# Minibinder variants against a bacterial response regulator

The target was a bacterial response regulator.

Target sequence: MSDTKARLLLVDDEESFRTTLGKRLTERQYDVKSVGSGMEALDLLATTPIDVVILDIRMPGLSGIETLAEIRAKHLGVEVVLLTGHGDVPSAVEGMRLGAFDYLMKPYEIEGLLAKIEEAHAVKKEREERLRKAEERAQLDRLEKSMRF

Starting binder sequence: SVEEQRRRLERLQEDTIDKLGERANALVRRHEEARASGEGDEAAYFAELEGILRSASAAMKFFREEFRKLD

The two are predicted to dock like this:
């Protein structure tokens, strides 16, 4: 199995935060894209392979929770890690209910974020491998049944 | 049946997270009332909120593993 870094999408309306975190993740060899809004995130996900989305809950316009709901509806293979402050905890619990992989409370250490990214990526990869094996088994079963006389 | 076990697990997951959400909302309301009367304790409030969210995260990790066992 290839040991490739997760392809990341950072979604946060604060440009200085996006730039700073994006640089730190790129220095750690991640493939990082970043956008300033939920709508931009959904547009990018429609055309660009992403493994893990790092999503700020509090954003103007389409909220982080609304963005998460859309990702879960349209991009089931994508894992989402929520960034939240204490004032947003009820929304973050709703995000967990909607299927976010996990959360990280601000302020956080970069190593904590890296750990969540790697956990999410590992779960994504394992799920994809299980689905691949199940499809191969189903194809073999259909072939075996079609060989009857 | 595995499908019945999956549906029960989904219901349990939903119930667990819904209760944590209700606790978080109640805590926010209680804190807002206390702050309006000048009696709020911000450090305790933040600690309780973090505890609820930590419980939600732990529950989701537990349910992911249980769903994996059904595959």
């Amino acid at each position: 199995m290839s040991d490739t870094k997760a392809r990341l999408l950072l979604v946060d309306d604060e440009e200085s935060f996006r730039t700073t975190l994006g640089k730190r993740l790129t220095e750690r060899q991640y493939d990082v894209k970043s956008v300033g809004s939920g709508m931009e995130a959904l547009d990018l996900l429609a055309t660009t392979p992403i493994d893990v989305v790092i999503l700020d809950i509090r954003m103007p316009g389409l909220s982080g929770i609304e963005t998460l709901a859309e990702i879960r509806a349209k991009h089931l293979g994508v894992e989402v890690v929520l960034l939240t402050g204490h004032g947003d905890v009820p929304s973050a619990v709703e995000g967990m209910r909607l299927g976010a992989f996990d959360y990280l409370m601000k302020p956080y250490e970069i190593e904590g974020l890296l750990a969540k990214i790697e956990e999410a990526h590992a779960v994504k990869k394992e799920r994809e491998e299980r689905l691949r094996k199940a499809e191969e088994r189903a194809q073999l079963d259909r072939l075996e049944k079609s060989m009857r006389f | 049946s595995v499908e019945e076990q999956r549906r029960r697990l989904e219901r349990l997951q939903e119930d667990t997270i819904d209760k944590l959400g209700e606790r978080a909302n109640a805590l926010v309301r209680r804190h807002e009332e206390a702050r309006a009367s000048g009696e709020g304790d911000e450090a305790a409030y933040f600690a309780e909120l973090e505890g609820i969210l930590r419980s939600a995260s732990a529950a989701m990790k537990f349910f992911r593993e249980e769903f994996r066992k059904l595959d």

All structures and outcomes described here were computed with a structural model and remain unverified predictions.

## The Arg97 and Met96 surface

The substitution I17D, in the binder's first helix, reduced predicted binding sharply, and the starting sequence remained the working design. Ile17 had rested against the target's Arg97, and aspartate kept that contact without forming a salt bridge. The position probably suits a nonpolar side chain that can cover the aliphatic stem of the arginine.

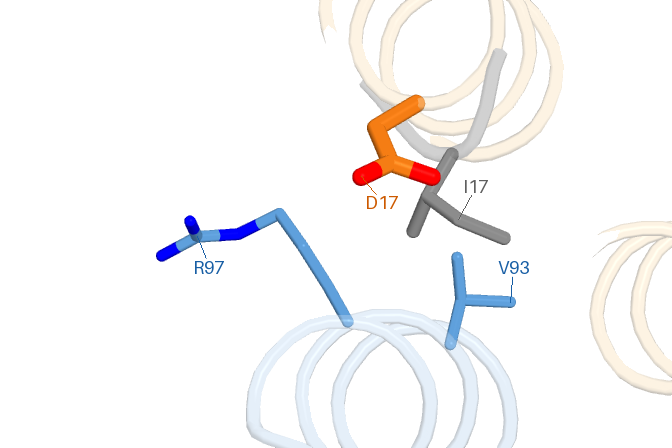
The I17D substitution beside target Val93 and Arg97, with the old side chain in gray, the new one in orange and target residues in blue. Only one of the repeated predictions is pictured each time, with dashes for its possible hydrogen bonds; the description keeps to bonds found in a majority of the models.

A variant combining A56L in the second helix with D71Q at the C-terminus scored below the working design and was discarded. Leu56 reached the target's Val93 as well as Met96, while Gln71 replaced a salt bridge to target Arg130 with a hydrogen bond. The binder's Leu53 also shifted its contacts, and Ala24 left target Pro90. Either crowding or the lost charge pair could have been responsible.

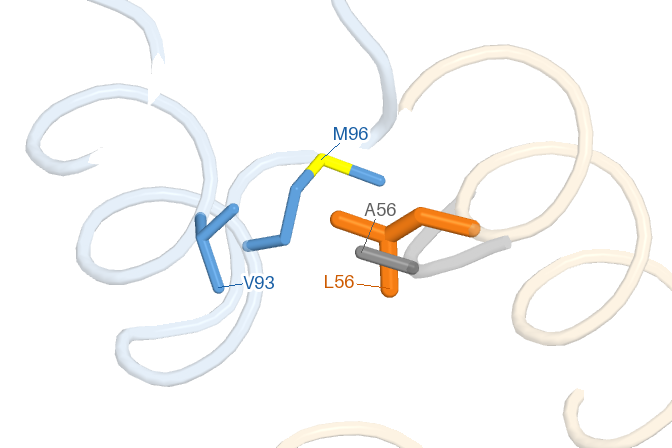
A56L with target Val93 and Met96.

Predicted binding was essentially unchanged by L20F and S57A, which were not retained. In the first helix, Phe20 only grazed the target's Val93, as leucine had. In the second, Ala57 gave up serine's hydrogen bond to target Asp102 but stayed against Tyr103 and reached Met96. That bond appeared dispensable, at least in this pairing.

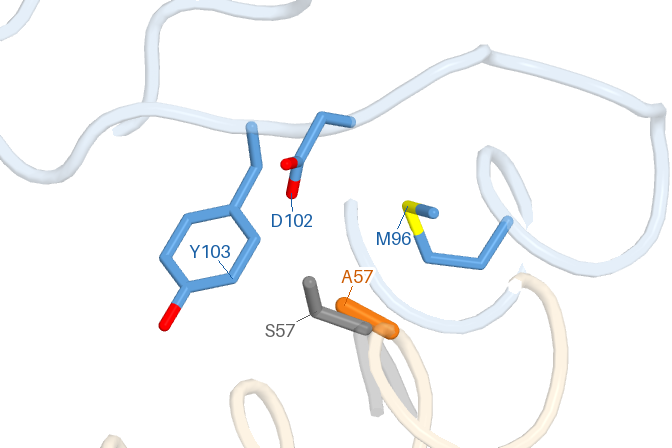
S57A with target Met96, Asp102 and Tyr103.

With M60V, in the second helix, predicted binding improved, and the variant became the working design. Both side chains lay against the target's Met96, so the contacts did not explain the gain. The shorter, more rigid valine may have fitted this nonpolar spot at less cost in flexibility.

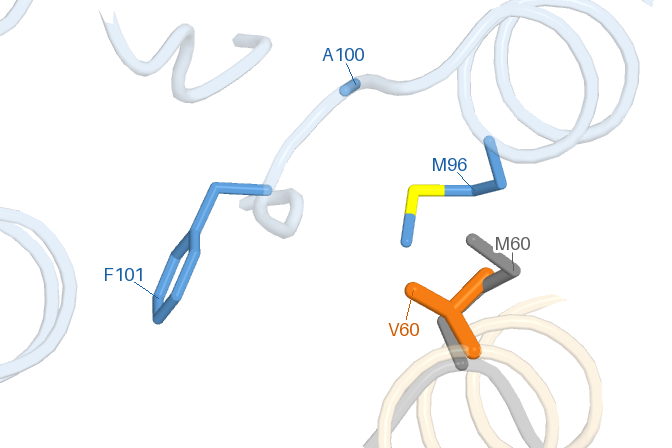
M60V with target Met96, Ala100 and Phe101.

## The edges of the interface

The second-helix substitutions L49M and R64I together scored below the working design and were dropped. Met49 added the target's Pro90 to leucine's contact with Val89. Ile64 stayed against target Phe101 and Val123 but could not reproduce arginine's hydrogen bond to the Phe101 backbone. The decline could not be assigned to either substitution alone.

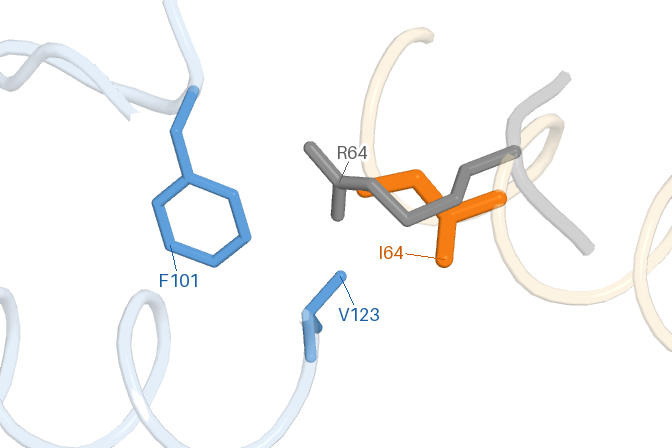
R64I with target Phe101 and Val123.

The variant carrying Q13R in the first helix and F46N in the second scored above the working design and replaced it. Gln13 had made no lasting contact, whereas the longer Arg13 lay along the target's Arg97 and hydrogen-bonded to the backbone of Met96 and Arg97. Backbone carbonyls near the end of a helix are natural partners for arginine. Asn46 remained against target His86, to which the binder's Glu50 gained a hydrogen bond.

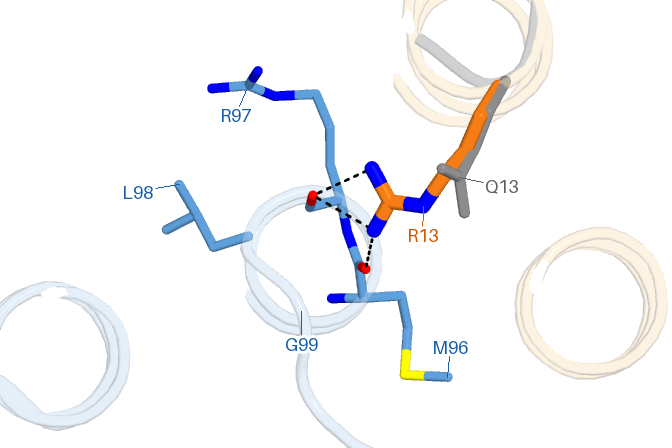
Q13R with target Met96, Arg97, Leu98 and Gly99.

Pairing L49N with R68D, both in the second helix, left predicted binding about the same, and neither was kept. Asn49 retained the contact with the target's Val89 and hydrogen-bonded to the His86 backbone. Asp68 formed a salt bridge with target Arg130, which arginine had only brushed. These additions may have been offset elsewhere, since the binder's Glu50 lost its bond to His86 and Leu53 parted from target Val93.

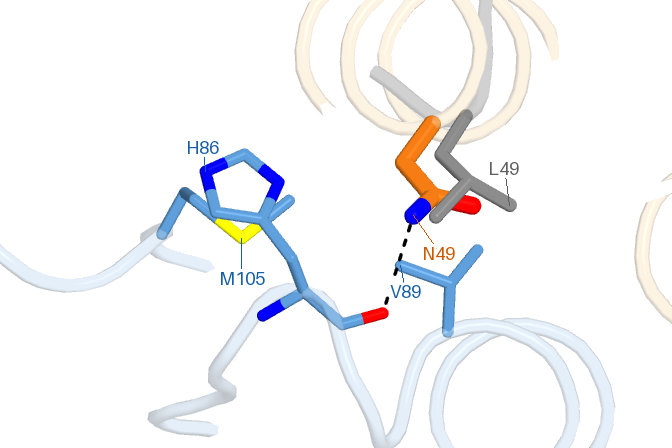
L49N with target His86, Val89 and Met105.

E22D, in the first helix, scored level with the working design and was not adopted. Neither acidic side chain made a persistent contact with the target, so shortening it had little to disturb.

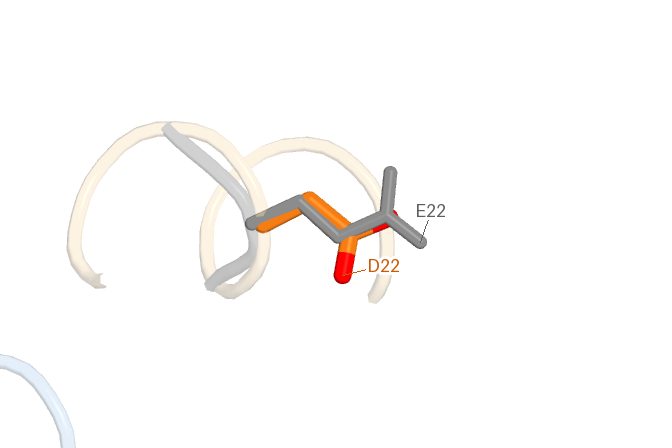
E22D, with no target residue near enough to be drawn.

Predicted binding was reduced by A24T with R68A, and the working design stood. Thr24, in the first helix, touched the target's Pro90 just as alanine had. Ala68 lost a marginal contact with target Glu126 and remained at the fringe of Arg130. These small differences offered no clear explanation, although threonine is less favorable in a helix than alanine.

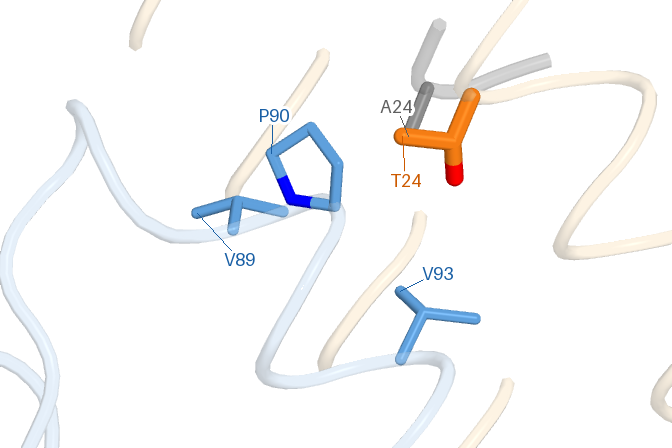
A24T with target Val89, Pro90 and Val93.

The single substitution R64F scored below the working design and was set aside. Phenylalanine kept the contact with the target's Val123 but lost both the packing against Phe101 and the hydrogen bond to its backbone. A rigid ring was probably unable to follow the path taken by the flexible arginine.

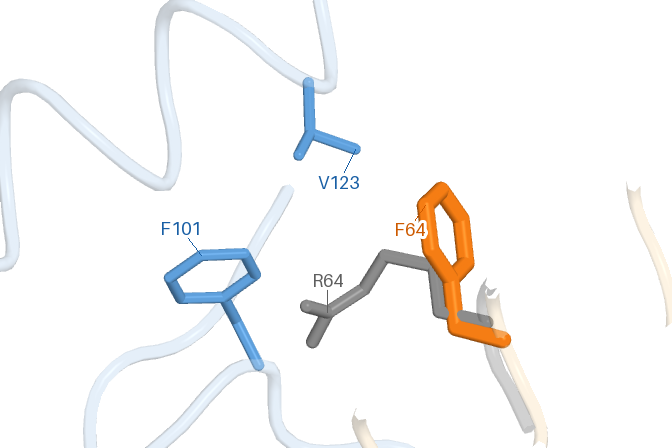
R64F with target Phe101 and Val123.

## The nonpolar center and its surroundings

L53F, in the middle of the second helix, scored far below the working design and was not kept. Leucine had sat among the target's Val89, Ala92, Val93 and Tyr103. The ring reached Thr84 and Met105 but left Val93, while the binder's Ala56 and Ser57 lost their packing on target Met96 and Tyr103, respectively. The larger side chain seemed to disrupt the fit around it, despite touching more of the target.

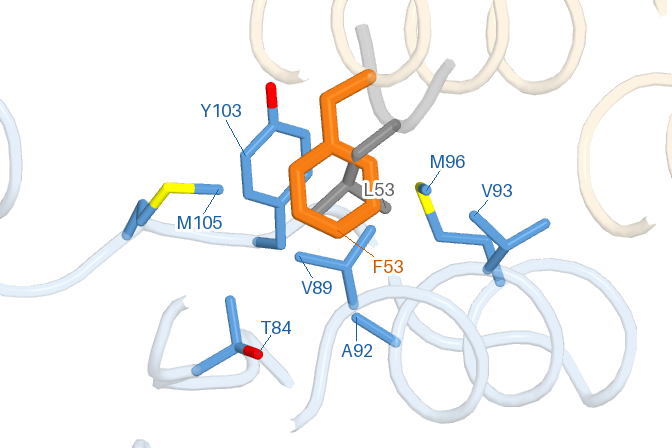
L53F with target Thr84, Val89, Ala92, Val93, Met96, Tyr103 and Met105.

Restoring the original residue with N46F left predicted binding effectively unchanged, so Asn46 stayed. Phenylalanine again lay against the target's His86, and the hydrogen bond from the binder's Glu50 to that histidine disappeared. This tolerance suggested that Q13R had supplied most of the earlier gain from Q13R and F46N.

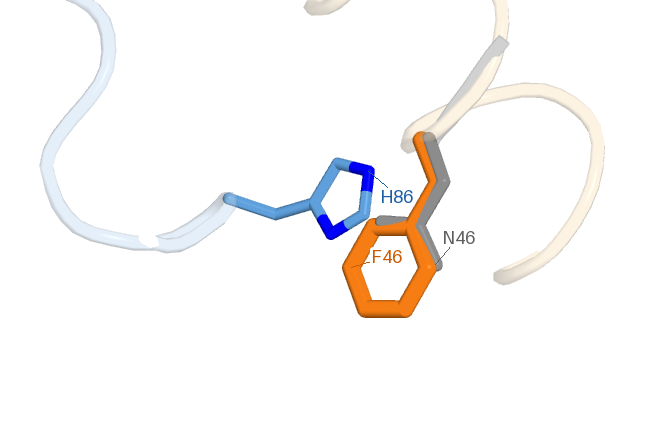
N46F with target His86.

The adjacent first-helix substitutions I17L and D18L improved predicted binding, and both entered the working design. Leu17 preserved the contact with the target's Arg97, while Leu18 exchanged aspartate's salt bridge for packing against the same arginine. The binder's Glu14 also settled against it. Enclosing the arginine's stem in nonpolar side chains may have been worth more than the original charge pair, although the two substitutions were not tested separately.

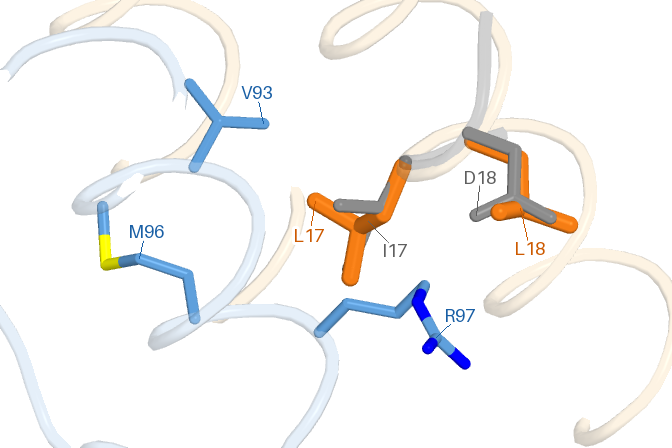
I17L and D18L with target Val93, Met96 and Arg97.

R64M made no appreciable difference to predicted binding, and arginine was retained. Methionine lost the backbone hydrogen bond but packed against both Phe101 and Val123 of the target. The bond therefore seemed unnecessary when a long, flexible side chain maintained the packing, which phenylalanine had not done.

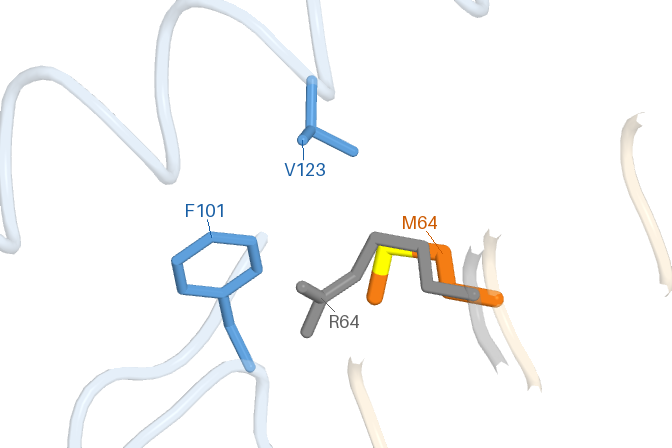
R64M with target Phe101 and Val123.

Predicted binding was greatly reduced in the variant with A24E and L53A, which was discarded. Glu24 placed a charge against the target's nonpolar Pro90 and Val93. Ala53 kept only Tyr103, losing Val89, Ala92 and Val93. The binder's Val28 and Glu50 also came away from target Pro90 and His86, respectively. A hollow at the center and a poorly matched charge were both plausible causes.

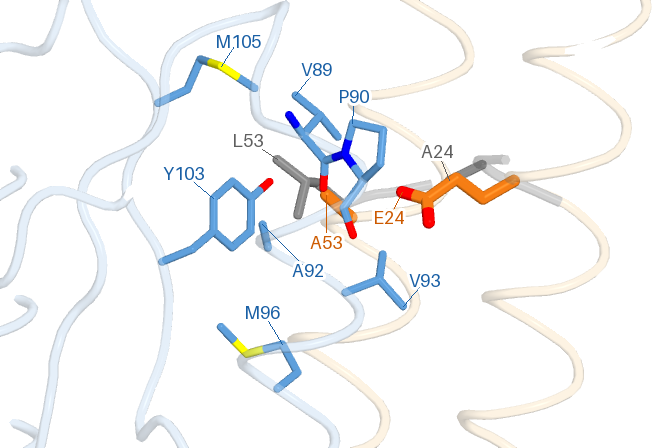
L53A and A24E with target Val89, Pro90, Ala92, Val93, Met96, Tyr103 and Met105.

## Polar contacts at His86 and Arg97

On its own, L49N scored about the same as the working design and was not carried forward. Asparagine again stayed against the target's Val89 and bonded to the His86 backbone, while the binder's Glu50 again lost its bond to His86. One polar contact appeared to have been traded for another.

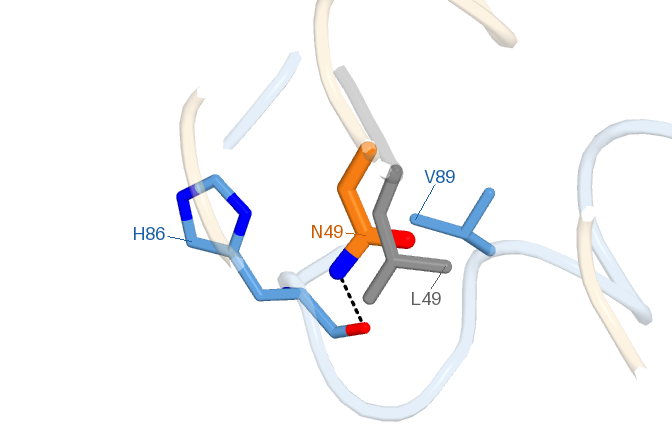
L49N with target His86 and Val89.

E14Q with N46D left predicted binding much as it was, and the working design was unaltered. Gln14 still lay against the target's Arg97, with a hydrogen bond in place of glutamate's salt bridge. Asp46 touched target His86, as asparagine and phenylalanine had. Neither position appeared to require a particular charge.

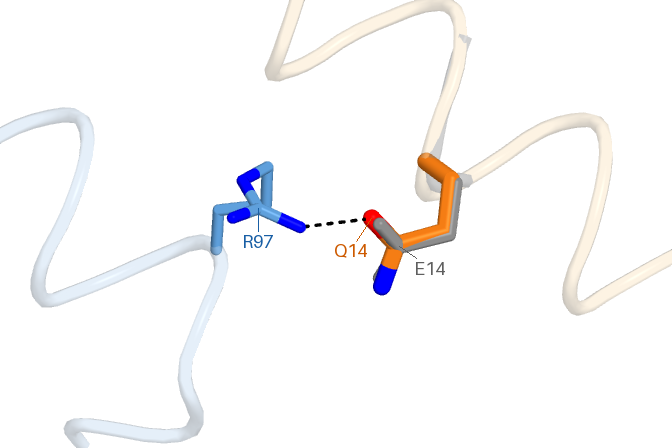
E14Q with target Arg97.

## The resulting design and the target's preferences

The best design carried Q13R, I17L, D18L, F46N and M60V. It scored far above the starting binder, and its interface was predicted with confidence.

Final binder sequence: SVEEQRRRLERLREDTLLKLGERANALVRRHEEARASGEGDEAAYNAELEGILRSASAAVKFFREEFRKLD

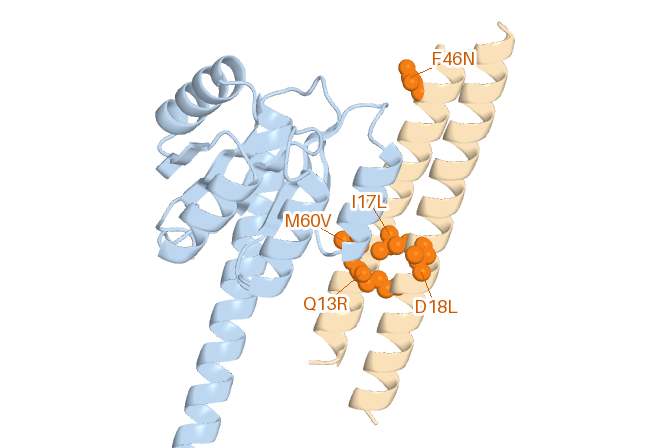
The final complex, with the target in pale blue, the binder in pale orange and side chains that differ from the start as orange spheres.

The predictions favored a closely fitted nonpolar center. Leucine at binder position 53 suited the patch formed by target Val89, Ala92, Val93 and Tyr103, and valine was preferred to methionine at position 60 against target Met96. Alanine remained the best-supported choice at binder positions 24 and 56, although larger residues there were tested only alongside other substitutions.

Around the target's Arg97, the predictions favored leucines at binder positions 17 and 18, with an arginine at 13 reaching the target backbone. Binder position 64 was best served by a long, flexible side chain, arginine or methionine, lying against target Phe101 and Val123. Binder positions 14, 22, 46 and 49 were more permissive, and the salt bridge from Asp71 to target Arg130 was retained but never tested alone.

The predictions argued against aspartate at binder position 17, phenylalanine at 53 or 64, and alanine at 53 combined with glutamate at 24. Added hydrogen bonds or salt bridges at the margins did not reliably improve predicted binding, which appeared to depend more on side chains shaped to the target's nonpolar surface.